# Tuning a nanobody against a cysteine methyltransferase

The starting design is a 124-residue nanobody modelled against a cysteine methyltransferase, or possibly one domain of it, from an Anaerolineae bacterium.

Target: MPERNFFEKVWLVTLQIPRGRVTWYGAIAEMLDAPRAARTVGWALNALTPEQSQRIPWQRVINKAGRCSIRHAGLTPDDQQALLEEEGIEFDERGYTDFGRFGWEGLTPEEVRELLARGRLPWETDSISG

Starting nanobody: QVQLQESGGGLVQAGGSLRLSCAASGRTDRILISGWFRQAPGKEREFVAAVNWNDGSTYYADSVKGRFTISRDNAKNTVFLQMNSLKPEDTAVYYCAGLRFFRTTSIEGYYDYWGKGTQVTVSS

Predicted structure:
């Protein structure tokens, strides 16, 4: 029975964000019943290793204003925006996107409970090799 | 909910090719992994291939590596299985499946959503 620390909970929720959709740090914090932990959500995403970053869609988490703000593994907010544009998300000339068009609806409390109870991170399901 | 519908099955001679499609409708945002499974008469269902929608990773059963290719549409509602160099032992009902999130099982285990299946018959 795995006990989940807050960073792992953030990664599990982030994994659920569909391609072509975004959410913000505070929305993840709210889903995890930690509404004041938006900064800690950012720290959790910044803590991903390069290998983990290939498997967790950290780029889909932006600030509440609709702008890319993460710095991760030597990547900049411009790099984050380019990844999202590849997914079909549109940003205006000032670097803001529209949550009305591209916002993720998030998970219900029941979906969060099931995810935290039964969900696994990608590297927890890999076979043991190398 | 999520509904999955396979198409593209049929009869083909050994050495031939088929392309299966799986169209998803409903809450398709609830699918992290799309997969193909198959079941021949009198045999257990077996994993064929899967793709992760977030990172694009693909996975194949050893028996189909190099012959089958899983892919997805940019619209993200359709997954394809290109089956080349078909053999009589590939004859089976092929099922499209969707997984909401990783669980304790491997990519080859339990899936949440299932199509009704499409028959593939490879004649010798």
């Amino acid at each position: 029975m795995p006990e989940r620390n807050f960073f792992e909970k953030v990664w599990l929720v982030t994994l659920q964000i569909p391609r072509g959709r975004v959410t913000w740090y505070g929305a993840i914090a709210e889903m995890l019943d930690a509404p004041r932990a938006a900064r800690t959500v950012g720290w959790a995403l910044n803590a991903l290793t390069p290998e983990q970053s290939q498997r967790i869609p950290w780029q889909r988490v932006i600030n509440k204003a609709g702008r890319c703000s993460i710095r991760h593994a030597g990547l900049t907010p411009d790099d984050q925006q380019a990844l999202l544009e590849e997914e079909g998300i549109e940003f205006d000339e000032r670097g803001y996107t529209d949550f009305g068009r591209f916002g993720w609806e998030g998970l219900t409390p029941e979906e969060v409970r099931e995810l935290l109870a039964r969900g696994r991170l990608p590297w927890e399901t890999d076979s043991i090799s190398g | 909910q999520v509904q999955l519908q396979e198409s593209g099955g049929g009869l083909v001679q050994a050495g031939g090719s088929l392309r299966l499609s799986c169209a998803a409708s409903g809450r398709t945002d609830r699918i992290l992994i799309s997969g193909w499974f198959r079941q021949a008469p009198g045999k257990e269902r077996e994993f064929v291939a899967a793709v992760n929608w977030n990172d694009g990773s693909t996975y194949y059963a050893d028996s189909v590596k190099g012959r089958f290719t899983i892919s997805r549409d940019n619209a993200k509602n359709t997954v394809f299985l290109q089956m080349n160099s078909l053999k009589p032992e590939d004859t089976a009902v092929y099922y499209c499946a969707g997984l909401r999130f990783f669980r304790t099982t491997s990519i080859e285990g339990y899936y949440d959503y299932w199509g009704k299946g499409t028959q593939v018959t490879v004649s010798s």

Residues are numbered sequentially along each chain, without an antibody numbering scheme. All three binding loops meet the target. In CDR1, R27 and R30 form salt bridges with target E105 and E111. In CDR2, N54 hydrogen-bonds to target R60 and the L15 backbone. In CDR3, R100 pairs with target E114, F101 lies against the same helix, and F102 rests on target L15, R120, P122 and T125.

All structures and binding effects here come from computational prediction rather than laboratory testing. Each step is compared with the baseline, the best design up to that point.

## S57->Y and R103->D

Are these mutations likely to harm binding? No, they are predicted to help, and both enter the baseline.

In CDR2, S57 has no lasting contact, whereas the larger tyrosine reaches target R55. In CDR3, R103 only grazes the target, while aspartate forms a salt bridge with target R118. Binder Y59 also gains a hydrogen bond to target D126. Either mutation could account for the improvement.

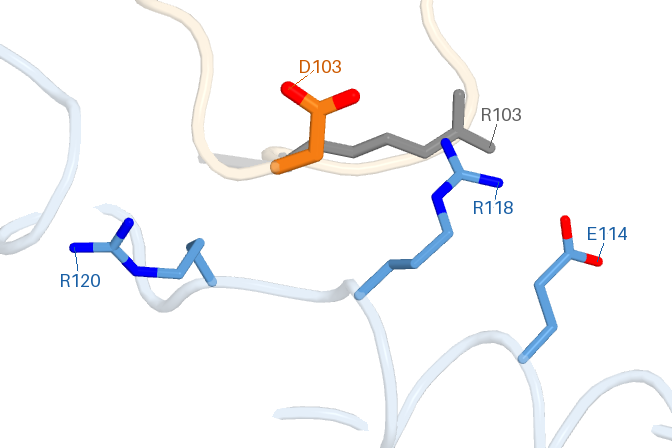
R103->D beside target E114, R118 and R120, with the old side chain gray, the new one orange and target residues blue. Each close-up shows one of several predicted models, with close polar atoms joined by dashes; only those that persist from model to model count as bonds in the text.

## D55->Y

Is binding increased, decreased or unchanged by D55->Y? Greatly decreased, in the prediction, so the baseline stands.

This CDR2 aspartate lies against target R55 and forms a salt bridge with it. With tyrosine, the nanobody cannot be placed reliably. Lost charge, added bulk or both may be responsible.

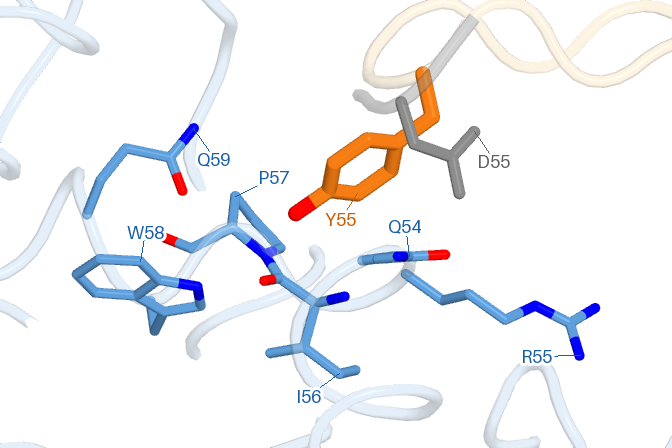
D55->Y beside target Q54 through Q59, including R55.

## T104->E and E108->A

After these mutations, does binding go down? No, predicted binding rises sharply, and both are carried forward.

In CDR3, T104 only brushes target R118 and R120, but glutamate makes a salt bridge with R120. Binder E108 has no steady partner, while alanine sits against target I128. Both changes make chemical sense, matching opposite charges and nonpolar surfaces, but their contributions cannot be separated.

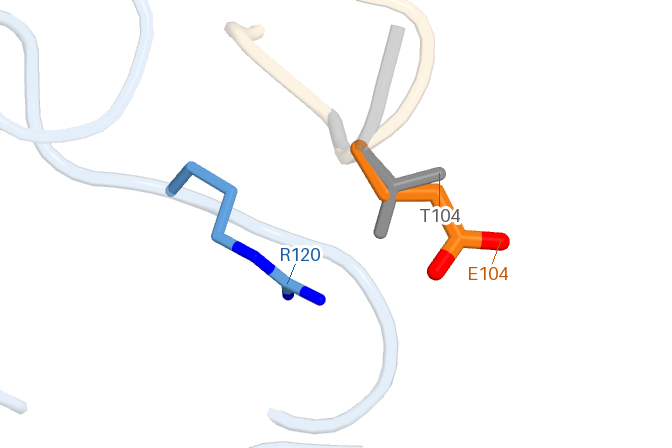
T104->E beside target R120.

## N54->A and F102->Y

Does this pair bring stronger binding than the baseline? No, modelled binding weakens, and neither is kept.

Alanine loses the CDR2 asparagine's contact with target L15 and its hydrogen bond to the target R55 backbone, though its own backbone bonds to target R60. Binder Y102 keeps most of phenylalanine's contacts, adding a hydrogen bond to target R55 but leaving T125. Either exchange may be costly.

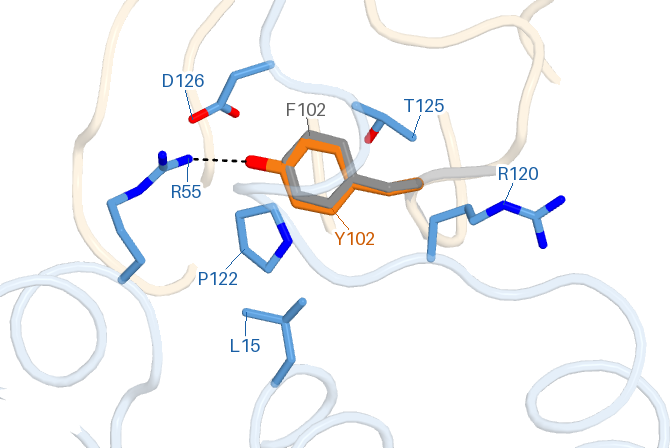
F102->Y among target L15, R55, R120, P122, T125 and D126.

## R27->Y and D55->S

What is your verdict on this pair: a help, a hindrance or neither? A large predicted hindrance, so both are dropped.

Binder R27 now only skims target E105, while binder D55 still pairs with target R55. The variant has no dependable pose. Small serine and bulky tyrosine at 55 both accompany this result, which points toward the missing negative charge, although R27->Y may contribute.

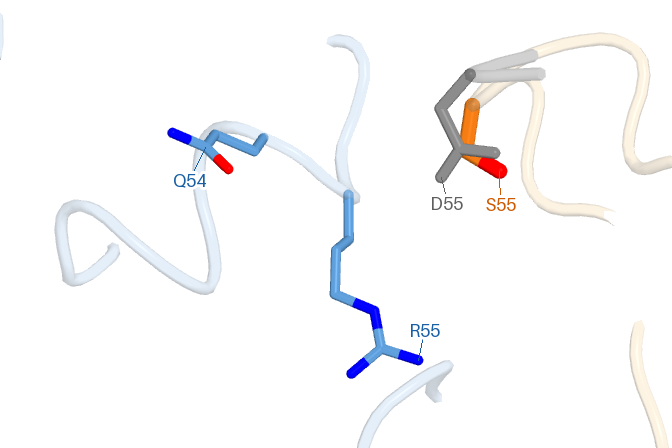
D55->S beside target Q54 and R55.

## F101->Y

Is F101->Y likely to be harmful? Yes, it is predicted to be very harmful, and phenylalanine stays.

Either ring lies against target E114, L115 and R118, but tyrosine loses G119, and binder I107 leaves target I128. These modest changes hardly explain so large a drop. Perhaps the added hydroxyl lacks room or a hydrogen-bonding partner.

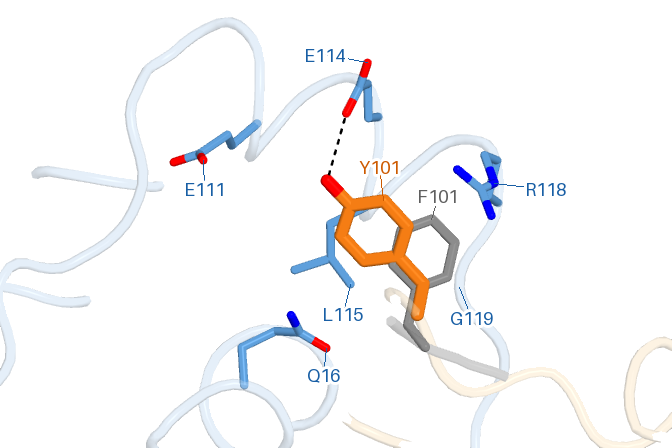
F101->Y among target Q16, E111, E114, L115, R118 and G119.

## D103->R

Would you class binding after D103->R as increased, decreased or unchanged? Increased, by prediction, so the original arginine rejoins the baseline.

Aspartate's salt bridge with target R118 disappears. Arginine instead lies against R118 and hydrogen-bonds to its backbone, apparently offsetting the repulsion between like charges. Binder R100 also gains a salt bridge with target E111, and binder F101 reaches target Q16. This hints that S57->Y drove the first step's gain, though the surrounding design has since changed.

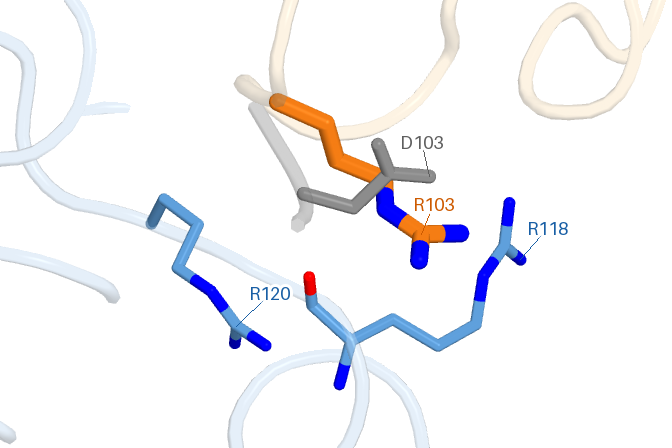
D103->R beside target R118 and R120.

## Y57->D and R100->K

Does binding fall after these mutations? Yes, computed binding goes down, and the baseline holds.

Binder Y57 rests on target R55 and D126, whereas aspartate finds no stable contact. Lysine at 100 trades arginine's salt bridge with target E111 for one with E114, near the positive R118. Binder D55 also loses its bridge to target R55. The cost could arise in either loop.

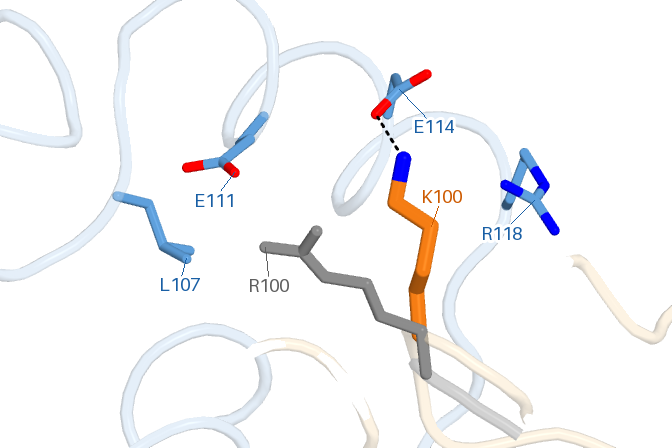
R100->K beside target L107, E111, E114 and R118.

## Y57->I and F102->M

Do these mutations strengthen binding over the baseline? No, it is predicted to weaken greatly, so both are discarded.

Isoleucine still touches target R55 but misses D126. Methionine preserves the backbone hydrogen bond to target R120 and contact with P122 and T125, yet no longer nestles against R120 and L121. The pose also moves. Hydrophobic character alone may not replace a broad, flat ring at one or both sites.

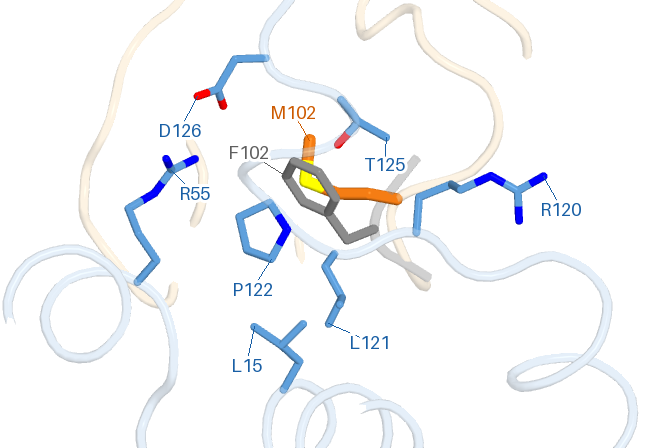
F102->M among target residues including R120, L121, P122 and T125.

## Y57->N and R103->E

Is this pair a help, a hindrance or neither? A major hindrance in the prediction, and neither is retained.

Asparagine merely grazes target R55, giving up tyrosine's broader contact. Glutamate forms a salt bridge with target R118 but loses arginine's packing and its bond to that backbone. Binder R100 again moves from target E111 to E114. A new salt bridge evidently need not repay what is lost around it.

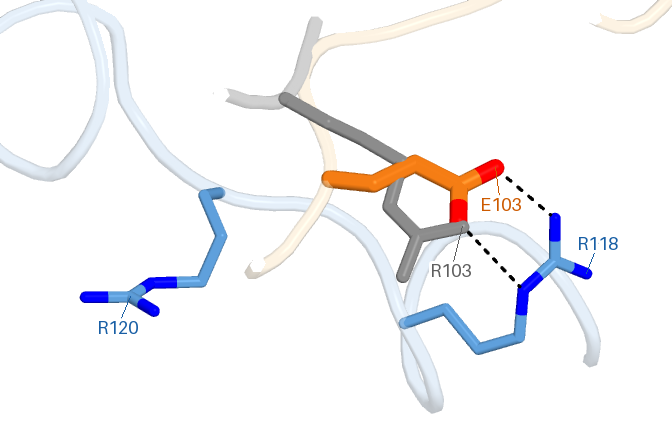
R103->E beside target R118 and R120.

## R30->H and F102->G

Are these mutations likely to damage binding? Yes, severe damage is predicted, so the baseline remains.

In CDR1, the shorter, mostly neutral histidine loses the salt bridge with target E111. In CDR3, glycine gives up the ring's contacts across target R120, L121, P122 and T125, along with the backbone hydrogen bond. The nanobody shifts, and its Y59 lets go of target R55 and D126. Both mutations plausibly remove anchors.

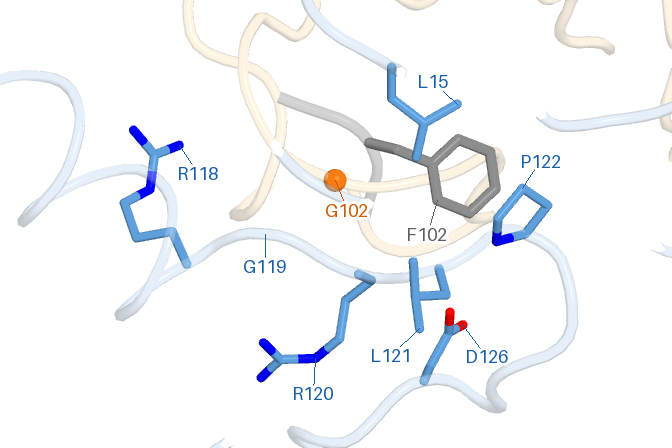
F102->G among target L15, R118 through P122, and D126.

## L32->G

Does L32->G leave binding increased, decreased or unchanged? Sharply decreased, as modelled, so leucine stays.

This CDR1 leucine only brushes target L15 and Q16, and glycine makes no steady contact, so direct contacts explain little. Elsewhere, binder Y59 loses target D126 and binder F101 loses target R118. Leucine may support loop shapes that flexible glycine cannot maintain.

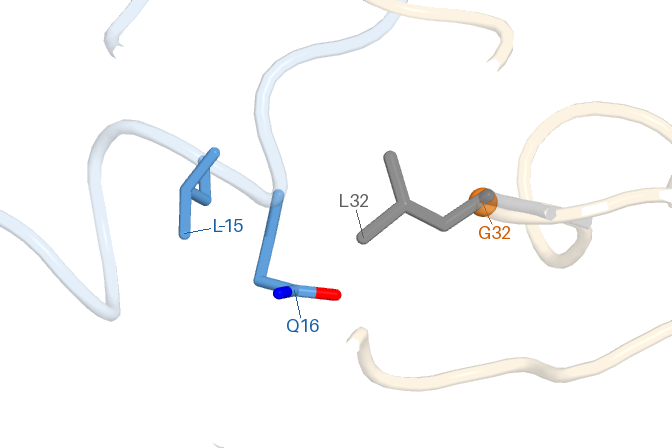
L32->G beside target L15 and Q16.

## F101->M

After F101->M, does binding go down? No, predicted binding stays about level, and the baseline keeps phenylalanine.

Methionine still covers target E114, L115 and R118, exchanging Q16 for G119. Binder R103 and D112 lose polar links to target R118, with little apparent net cost. Set beside the tyrosine result, this suggests that position 101 needs a nonpolar side chain more than a ring.

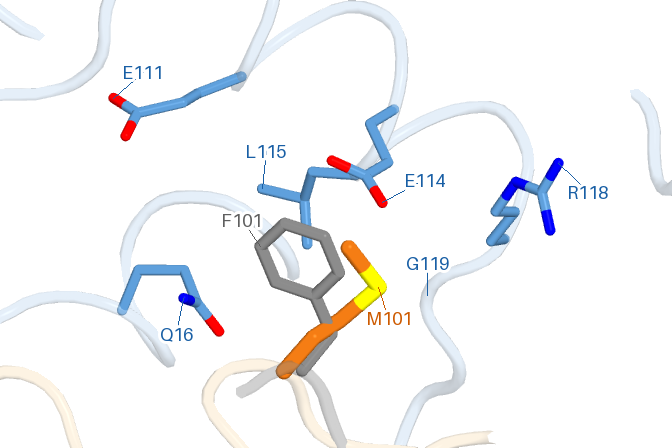
F101->M among target Q16, E111, E114, L115, R118 and G119.

## Y57->N and Y59->L

Does this pair bind more strongly than the baseline? No, weaker binding is predicted, and both tyrosines stay.

Both CDR2 tyrosines engage target R55 and D126, with Y59 supplying hydrogen bonds. Leucine's side chain cannot make these and meets target I128 instead, while asparagine only skims the target's tail. Those contacts appear to be a poor substitute.

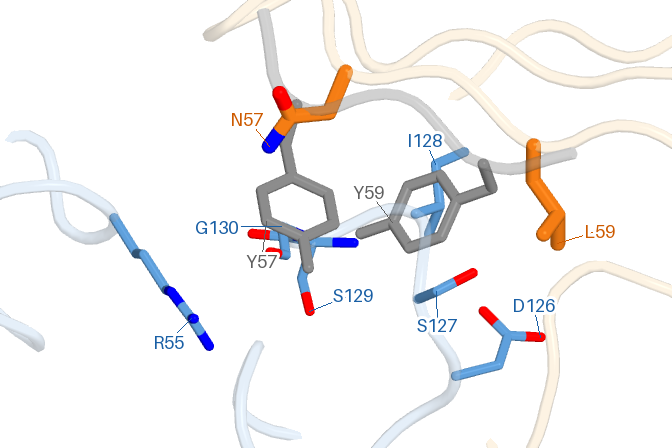
Y59->L and Y57->N beside target R55 and D126 through G130.

## R100->L

How would you judge R100->L: a help, a hindrance or neither? A severe predicted hindrance, so arginine is kept.

Binder R100 lies against target E111 and pairs with its charge. Leucine is shorter and uncharged, and the variant yields no trustworthy placement. A positive charge near this acidic part of the helix probably matters.

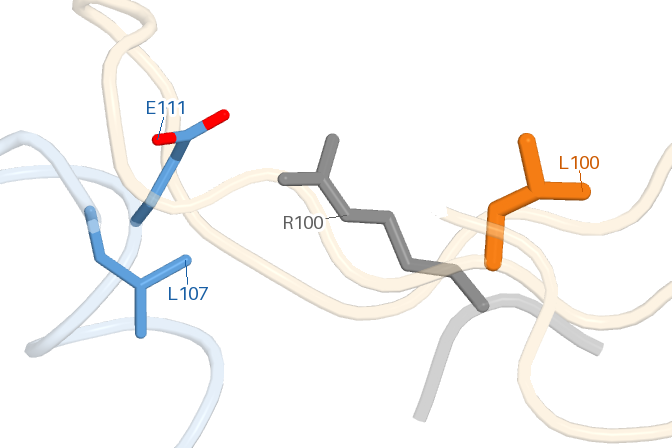
R100->L, laid onto the baseline's pose, beside target L107 and E111.

## What the target wants

The best design carries S57->Y, T104->E and E108->A, and is predicted to bind far better than the start, with a confidently modelled interface.

Final nanobody: QVQLQESGGGLVQAGGSLRLSCAASGRTDRILISGWFRQAPGKEREFVAAVNWNDGYTYYADSVKGRFTISRDNAKNTVFLQMNSLKPEDTAVYYCAGLRFFRETSIAGYYDYWGKGTQVTVSS

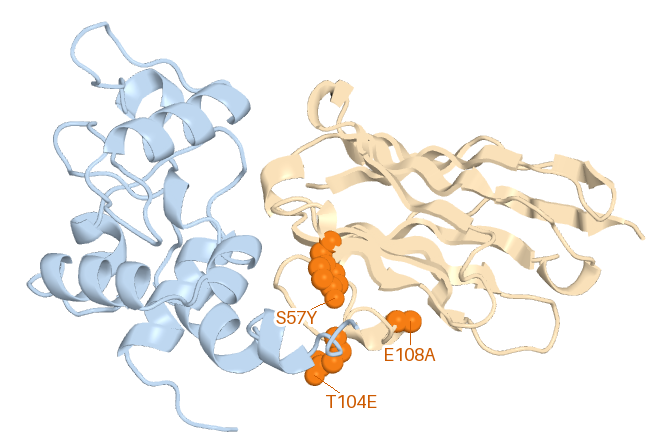
The final complex, with the target pale blue, the nanobody pale orange and side chains that differ from the start as orange spheres.

In CDR3, the predictions favor arginine at 100 facing target E111, nonpolar phenylalanine or methionine at 101 against the helix, and phenylalanine at 102 over target R120 to P122. They prefer arginine to aspartate at 103, despite nearby target R118. Binder E104 and A108 are favored as a pair, although in the final model E104 rests on target T125 without its earlier salt bridge.

In CDR2, they favor a negative D55 against target R55, tyrosines at 57 and 59 around target R55 and D126, and a hydrogen-bonding N54. In CDR1, they favor keeping R30 and L32. The evidence for binder positions 30, 54, 57, 59 and 102 comes only from paired mutations and is less certain.

The predictions argue against removing the charge at binder position 55 or 100, adding a hydroxyl at 101, giving up the rings at 57, 59 and 102, or cutting L32 back to glycine just because it makes little contact.